Our target was acylphosphatase, with this sequence: MSLLDKLVRIAVSIIIIDLQYTRLTALEHSLAGWVMNTSHKTVVGQLQGKKASVRLMKKWLKETGSPKSRIDRCKFSNEKTISSLEFSTFTIRK

The starting binder was an antibody Fv, numbered sequentially along each chain: VH: QVQLVQSGAEVKKPGASVKVSCKASGYTFEFYDIHWVRQAPGQRLEWMGDILPVLDKTGYNQKFKGRVTITRDTSASTAYMELSSLRSEDTAVYYCARDEPFRLVSWGQGTLVTVSS VL: DIVMTQSPLSLPVTPGEPASISCRSRQSLLDKYYGYLLAWYLQKPGQSPQLLIYKVSNRASGVPDRFSGSGSGTDFTLKISRVEAEDVGVYYCFQSVSGPNTFGGGTKLEIK

Here is the predicted structure of the unmutated complex.
């Protein structure tokens, strides 16, 4: 059983982030899922994909984000191994 | 089909507490805020607070700070609002509503809470 | 708190005639990232509120096109081009730009 071949999903919450840059970055890491604004003026979403890809995306969200993002309140929860992707691509929910 | 079903009417004495439940169905509960709004007889709608279930992140109207607690049970897709130290002026219909950012798209049926001696 | 003032408080209308409801806020409702965060709700007699308009001018799903919203800054308007009997109820504006979220005082629309 390879540690790198497991599929995971996580939920994210980020204070103020560019949704298009987030979507493009997720796609660059071969992740499926979605992001959406909240009425708390944060972003929530799900990331699904290979564990290594999810880890790289988490690092990007915590450390670099989009060029104008504040990322000091980036949180991850509900990390879980899954048997198959629940989404075919990565979208922005309106 | 999104539904929010609230617990039934309550009659309480001053000084007691009430906890109203709001069971959600038809969507992914954890990612959308649930708001609580009340309406005293003949009065305007009044926003009390909200919760984002995935983070257990709440916001409160400071008018109610110290008396209102909003919680959730994600496994039951249920939000709760508890109001303590009840007064007669807390007699109202209490609504829960689901947020789709910056709009309250689905509302519960309302729960009448009557506070009388 | 952002105070929201509606006018008129009571609006008797003959069926088929237009109606106009004003909402004014003490502060701008413009959010730097999200635009104007002003919504309109209708509460029909004995019912829960229902969303009509969000972000000033966007009609919610299922809302007839006789309802329209407009405005900017601190001044916003809900218009009904031809009032029908089913439009009776109390109309509330609502801001979500600054906590706590606040409603207007309501405008009661009634058939005369």
């Amino acid at each position: 059983m390879s540690l790198l071949d497991k599929l995971v999903r996580i939920a994210v919450s980020i204070i103020i982030i560019d949704l298009q840059y987030t979507r493009l970055t997720a796609l660059e890491h071969s992740l499926a899922g979605w992001v959406m604004n909240t009425s708390h003026k944060t972003v929530v979403g799900q990331l699904q994909g290979k564990k290594a890809s999810v880890r790289l995306m988490k690092k990007w969200l915590k450390e670099t984000g989009s060029p104008k993002s504040r990322i000091d309140r980036c949180k991850f929860s509900n990390e879980k191994t899954i048997s198959s992707l629940e989404f075919s691509t990565f979208t922005i929910r309106k | 089909q999104v539904q929010l079903v609230q617990s039934g009417a309550e009659v309480k004495k001053p000084g007691a507490s009430v906890k109203v439940s709001c069971k959600a169905s038809g969507y992914t509960f954890e990612f959308y805020d649930i708001h609580w709004v009340r309406q005293a007889p003949g009065q305007r709608l009044e926003w009390m607070g909200d919760i984002l279930p995935v983070l257990d992140k709440t916001g409160y109207n400071q008018k109610f700070k110290g008396r209102v607690t909003i919680t959730r049970d994600t496994s039951a897709s249920t939000a709760y609002m508890e109001l303590s130290s009840l007064r007669s002026e807390d007699t109202a219909v209490y609504y829960c509503a689901r947020d789709e950012p910056f709009r309250l798209v689905s509302w519960g049926q309302g729960t009448l809470v009557t506070v009388s001696s | 708190d952002i105070v929201m003032t509606q006018s008129p408080l009571s609006l008797p209308v003959t069926p088929g005639e237009p109606a106009s409801i004003s909402c004014r806020s003490r502060q701008s409702l413009l959010d730097k990232y999200y635009g104007y965060l002003l919504a309109w709700y209708l509460q029909k007699p004995g019912q829960s509120p229902q969303l009509l308009i969000y972000k000033v001018s966007n009609r919610a799903s299922g809302v007839p096109d006789r309802f329209s919203g407009s405005g900017s800054g601190t001044d916003f308007t809900l218009k009904i081009s031809r009032v029908e009997a089913e439009d009776v109820g109390v109309y509330y504006c609502f801001q979500s730009v600054s906590g706590p979220n606040t409603f207007g005082g309501g405008t009661k629309l009634e058939i005369k």

Every structure and every effect of a mutation described here came from computational prediction, and none was measured.

We began with VH P101→T. Judged against the starting design, our first incumbent, this variant's predicted hold on the target was looser. The proline, in CDR-H3, had rested against target M36, N37 and T38, and with threonine there the binder could not be placed reliably. The ring probably offered both a compact packing surface and a restraint on the loop's shape.

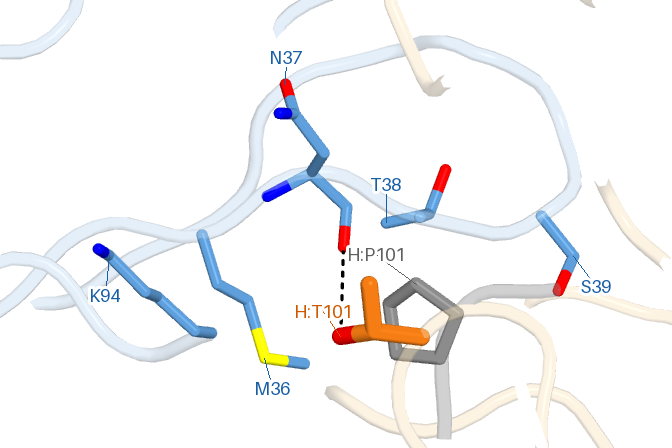
VH P101→T near target M36, N37 and T38, with the old side chain in gray, the new one in orange and target residues in blue. Only one of the repeated predictions is pictured each time, with dashes for its possible hydrogen bonds; only those that persist from model to model count as bonds in the text.

When VH D33→Y and VH F102→S were applied together, predicted binding went down sharply. VH D33, in CDR-H1, had only grazed target S39 and H40, while VH F102, in CDR-H3, had packed against S39 and made a backbone hydrogen bond to it. No dependable complex emerged. Crowding by the tyrosine and loss of the phenylalanine ring were both plausible causes.

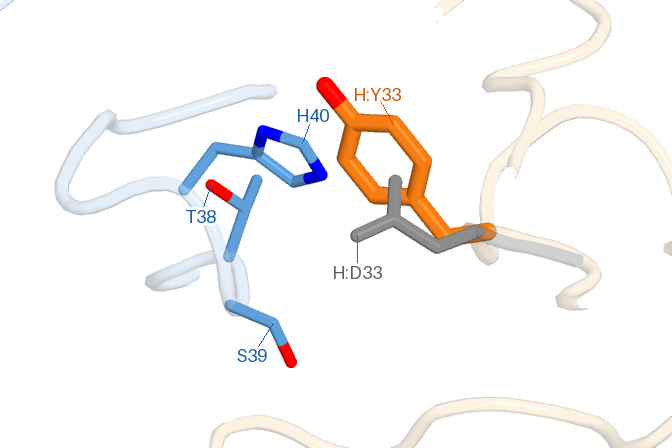
VH D33→Y beside target T38, S39 and H40.

The combination of VH L55→R, VL D31→W and VL Y33→L, compared with the incumbent, was predicted to reduce affinity greatly. VH L55, in CDR-H2, had lain against target S13 and K75. In CDR-L1, VL D31 had formed a salt bridge with target K41, and VL Y33 had no consistent partner. The new binding geometry was uncertain, but the chemistry suggested two problems: a positive charge arrived near one target lysine, and a negative charge was taken from beside another.

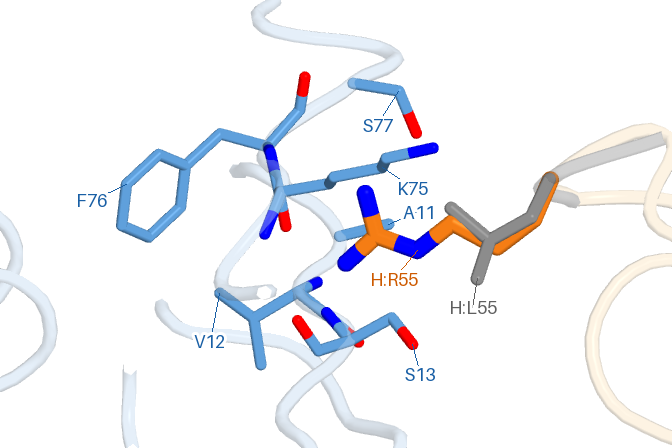
VH L55→R, with the variant superimposed on the earlier design's pose, near target S13 and K75.

Against the incumbent, VH F31→Y, VH D99→Y and VH P101→A were predicted to leave the antibody a poorer binder. All three positions had been engaged: VH F31 with target A11, W34 and Q46, VH D99 through a hydrogen bond to target S39, and VH P101 with target M36 through T38. Without a trustworthy structure, we could not divide the blame.

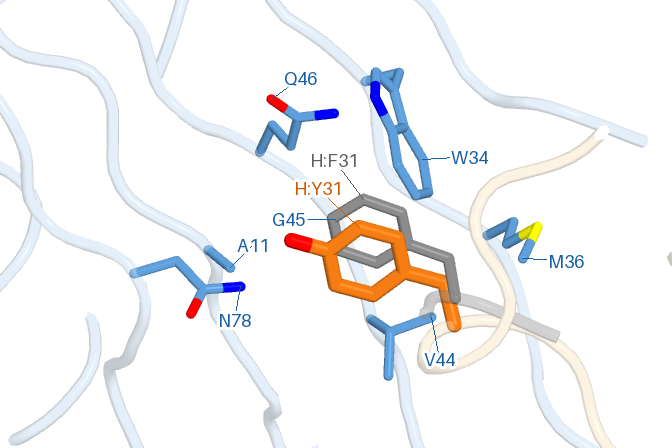
VH F31→Y among target A11, W34 and Q46.

Under VH D33→S, VL Y34→N and VL S96→Y, computed affinity hardly moved. The VL asparagine traded the old tyrosine's packing against target N37 and K41 for a hydrogen bond to N37. VH S33 just brushed target H40, VL Y96 just brushed target S39, and VH L55 lost its contact with target K75. Gains and losses may have cancelled, and the starting design remained the incumbent.

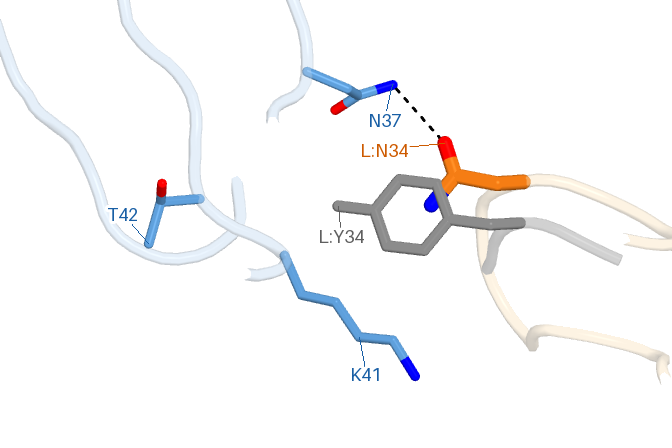
VL Y34→N with target N37, K41 and T42.

Next came VH G59→Y with VL S96→W, and this variant's predicted binding far outperformed the incumbent's. The glycine, in CDR-H2, had scarcely reached target H40, whereas tyrosine packed against it. The serine, in CDR-L3, had made no lasting contact, whereas tryptophan settled against target S39. Elsewhere, VH V54 gained a backbone hydrogen bond to target S77, and VH P101 let go of target T38. The two large rings presumably filled empty space around the target's S39–H40 loop, though neither was tested alone. Both mutations were carried forward in the new incumbent.

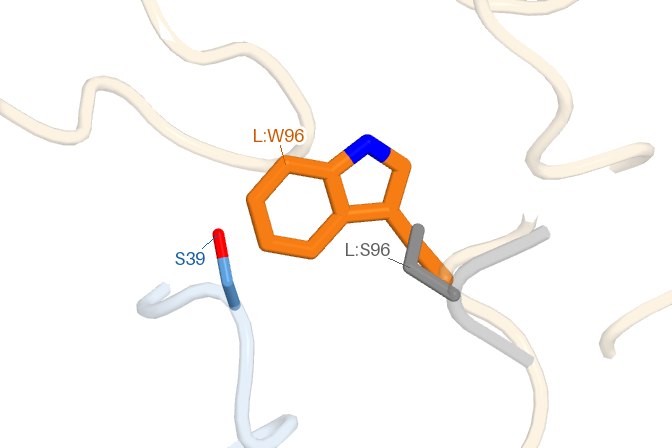
VL S96→W next to target S39.

With VH F31→D and VL V97→F, the modelled hold on the target was about as firm as the new incumbent's. The aspartate, in CDR-H1, kept contact with target W34, gave up target A11 and Q46, and formed a salt bridge with target R93. VL position 97 kept its hydrogen bond to target K41, as a backbone interaction can when the side chain changes, and VH L52 picked up target V44. It looked like an even exchange of packing for charge pairing, and the incumbent stayed.

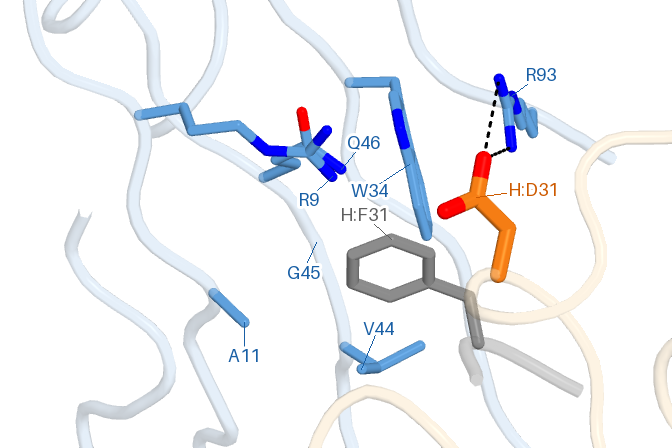
VH F31→D with target A11, W34, Q46 and R93.

When VH F31→R was applied instead, predicted binding went down. Arginine touched target W34 and R93, but it brought its positive charge close to that of R93 and abandoned target A11 and Q46. VH P101 recovered target T38, while hydrogen bonds from VH V54 to target S77 and from VH R103 to the backbone of target K94 disappeared. Since aspartate had been tolerated here, charge repulsion was a reasonable explanation.

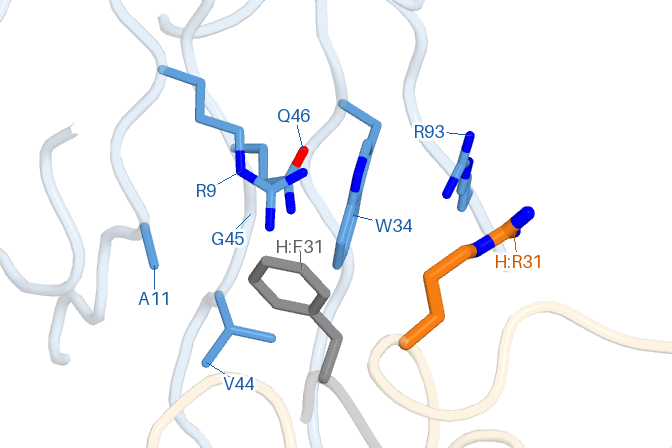
VH F31→R with target A11, W34, Q46 and R93.

VH E30→D, compared with the incumbent, was predicted to roughly preserve affinity. In the incumbent, this CDR-H1 glutamate reached target R9 to form a salt bridge. Aspartate, one carbon shorter, lost the bridge and merely skimmed target N78. That ion pair apparently contributed little, and the glutamate was retained.

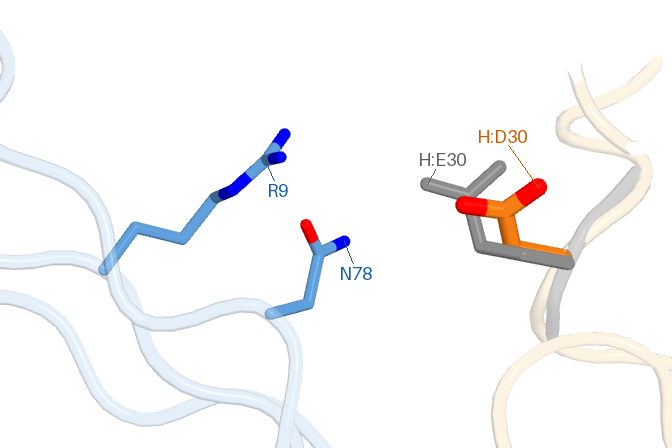
VH E30→D near target R9 and N78.

VH D50→E together with VL Y33→S was expected to make a poorer binder than the incumbent. The glutamate, in CDR-H2, kept both the hydrogen bond and the packing that aspartate had with target H40. VL Y33, however, had by now come to lie against target I17, and serine lost that contact. VH F102 also came away from target K41. Reduced packing was a likely cost, although the longer acid might have fitted less comfortably too.

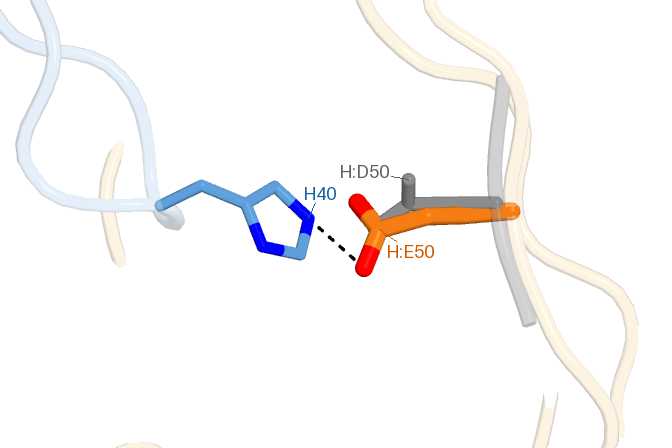
VH D50→E beside target H40.

Under VH K57→E, predicted affinity stayed essentially where it was. The CDR-H2 lysine had no regular contact with the target, and glutamate made a new salt bridge with target K75. Exposed charges are already well served by water, which may be why pairing them earned so little. The mutation was not kept.

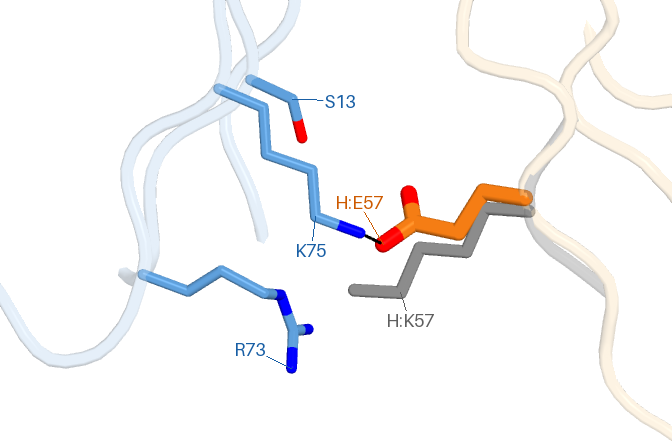
VH K57→E with target S13, R73 and K75.

The VL D31→E variant's computed binding paralleled the incumbent's. Glutamate still lay against target K41 but no longer formed the salt bridge, while VL W96 gained a backbone hydrogen bond to that same lysine. One polar interaction may have compensated for the other, and the aspartate stayed.

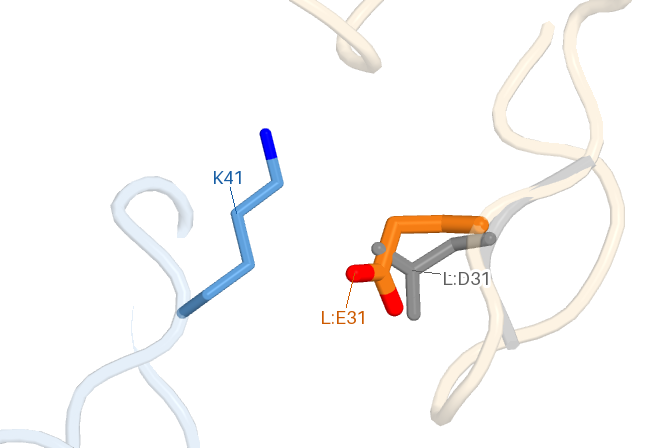
VL D31→E next to target K41.

Another variant combined VH F31→D, VH D33→A and VL V97→F. Judged against the incumbent, its predicted hold on the target was firmer. VH D31 packed against target W34 and R93 and made the salt bridge to R93, and VL F97 kept the backbone bond to target K41. Alanine at VH 33 gave up the aspartate's faint touch on target H40. Meanwhile, framework residue VH W47 closed onto H40, and VH L52 and VH L55 both met target V44, although VH V54 lost its bond to target S77.

Recall that the other two mutations, without the alanine, had made little difference to this same incumbent. That singled out VH D33→A as the deciding change in this background. Removing a charge with no strong partner perhaps let its neighbours sit closer to the target. Serine there had brought no evident gain, but it had come with different companions. All three mutations passed into the new incumbent.

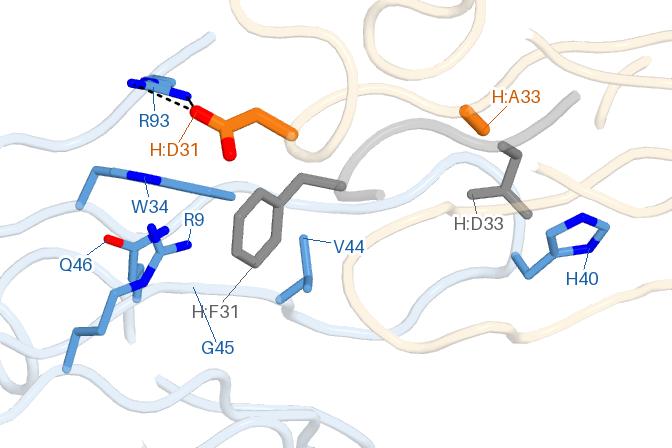
VH F31→D and VH D33→A with target W34, H40, V44 and R93.

With VH F102→Y, VH R103→K and VL D31→N applied to that design, predicted binding fell. The tyrosine kept its contacts with target S39 and added hydrogen bonds to the backbone of target T38 and K41, while its packing shifted from K41 to T38, which VH P101 also regained. The lysine lost the arginine's light contacts with target S39 and K94. The neutral asparagine lost the salt bridge to target K41 and hardly touched it. Weaker engagement of that lysine's side chain may have outweighed the new hydrogen bonds, but the three effects were not separable.

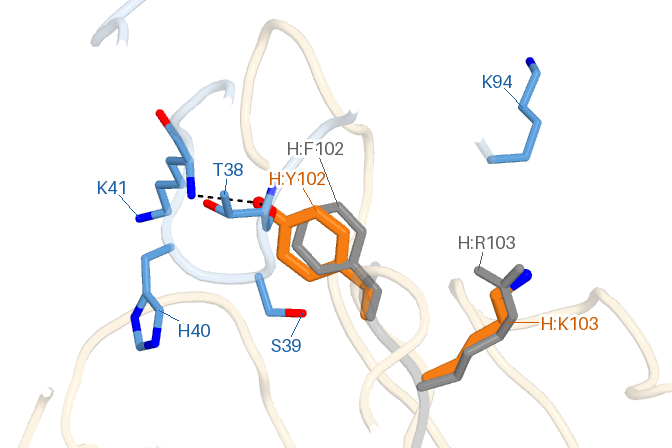
VH F102→Y and VH R103→K near target T38, S39, K41 and K94.

VH D31→I, VH F102→Y and VL W96→S, compared with the incumbent, were predicted to reduce affinity by a wide margin. Isoleucine could not pair with the charge of target R93, serine removed the ring that had covered target S39, and tyrosine altered a residue lying against target S39 and K41. The complex was too uncertain to show what replaced those contacts or which change mattered most.

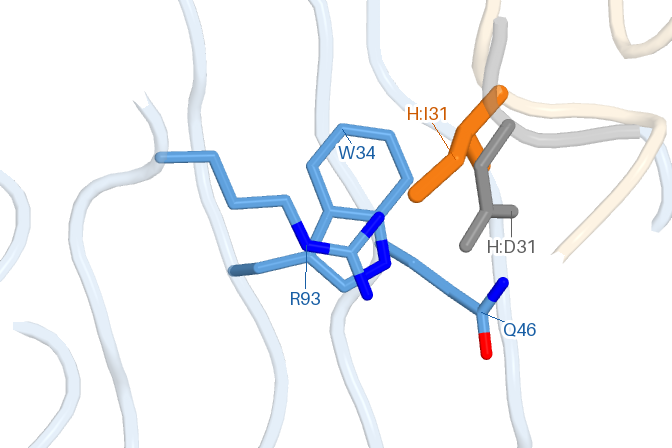
VH D31→I, with the variant overlaid on the earlier design's pose, near target W34, Q46 and R93.

Against the incumbent, VH E100→S with VL Y54→R was predicted to leave a weaker binder. VH position 100, in CDR-H3, swapped a glancing contact with target S39 for one with target K94. VL position 54, in the framework, had no persistent target contact before or after. VH D31 gained a hydrogen bond to target Q46, and VH F102 lost its packing against target K41. The mutated residues' own contacts did not explain the decline, so the effect may have been indirect.

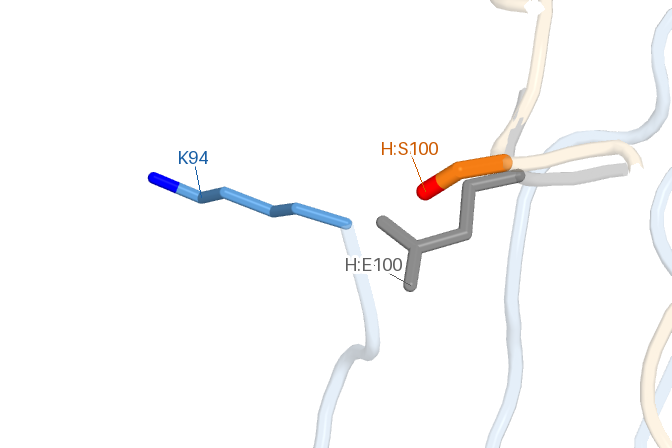
VH E100→S near target K94.

Under VH V54→I, predicted affinity moved upward from the incumbent's. This CDR-H2 valine had been making a backbone hydrogen bond to target N78. Isoleucine preserved that bond and also reached target A11. It has the same branched base as valine with one more carbon, which seemed enough to add a hydrophobic contact without disturbing the backbone. The mutation was kept.

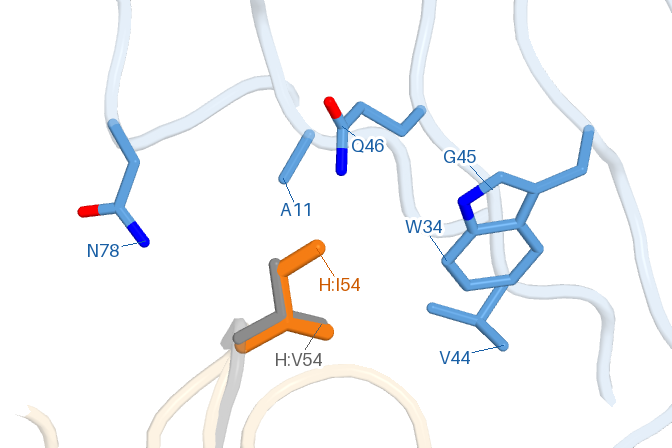
VH V54→I with target A11, V44 and N78.

That variant was the best overall, and it was predicted to bind far better than the starting design. It carried VH F31→D, D33→A, V54→I and G59→Y, along with VL S96→W and V97→F, and its interface was modelled with confidence.

Here was its sequence: VH: QVQLVQSGAEVKKPGASVKVSCKASGYTFEDYAIHWVRQAPGQRLEWMGDILPILDKTYYNQKFKGRVTITRDTSASTAYMELSSLRSEDTAVYYCARDEPFRLVSWGQGTLVTVSS VL: DIVMTQSPLSLPVTPGEPASISCRSRQSLLDKYYGYLLAWYLQKPGQSPQLLIYKVSNRASGVPDRFSGSGSGTDFTLKISRVEAEDVGVYYCFQWFSGPNTFGGGTKLEIK

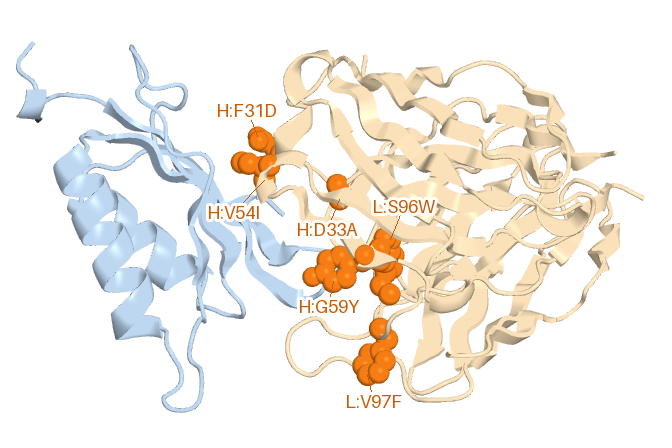
The whole final complex, with the target in pale blue, the binder in pale orange and the side chains that differ from the start as orange spheres.

So what did this target want from a binder? Above all, the predictions favored close packing around target S39, H40 and K41. Aromatic rings at VH 59 and VL 96 together gave the largest gain. They joined VH P101 and VH F102, and the aspartates at VH 50, VH 99 and VL 31, which served target H40, S39 and K41 respectively. At VH 33, the preference was for a small, uncharged alanine. Along the target's strands, the predictions favored aliphatic side chains at VH 52, 54 and 55 against target A11, S13 and V44, and either phenylalanine or aspartate at VH 31 beside target W34.

They disfavored a positive charge near target R93 and replacement of the proline at VH 101. Variants that replaced VH F102 or removed the negative charge at VL 31 also fared worse, though always with other mutations present. Gaining a salt bridge to target K75 or losing one to target R9 made little difference, so the predictions favored a closer fit over additional charge pairs.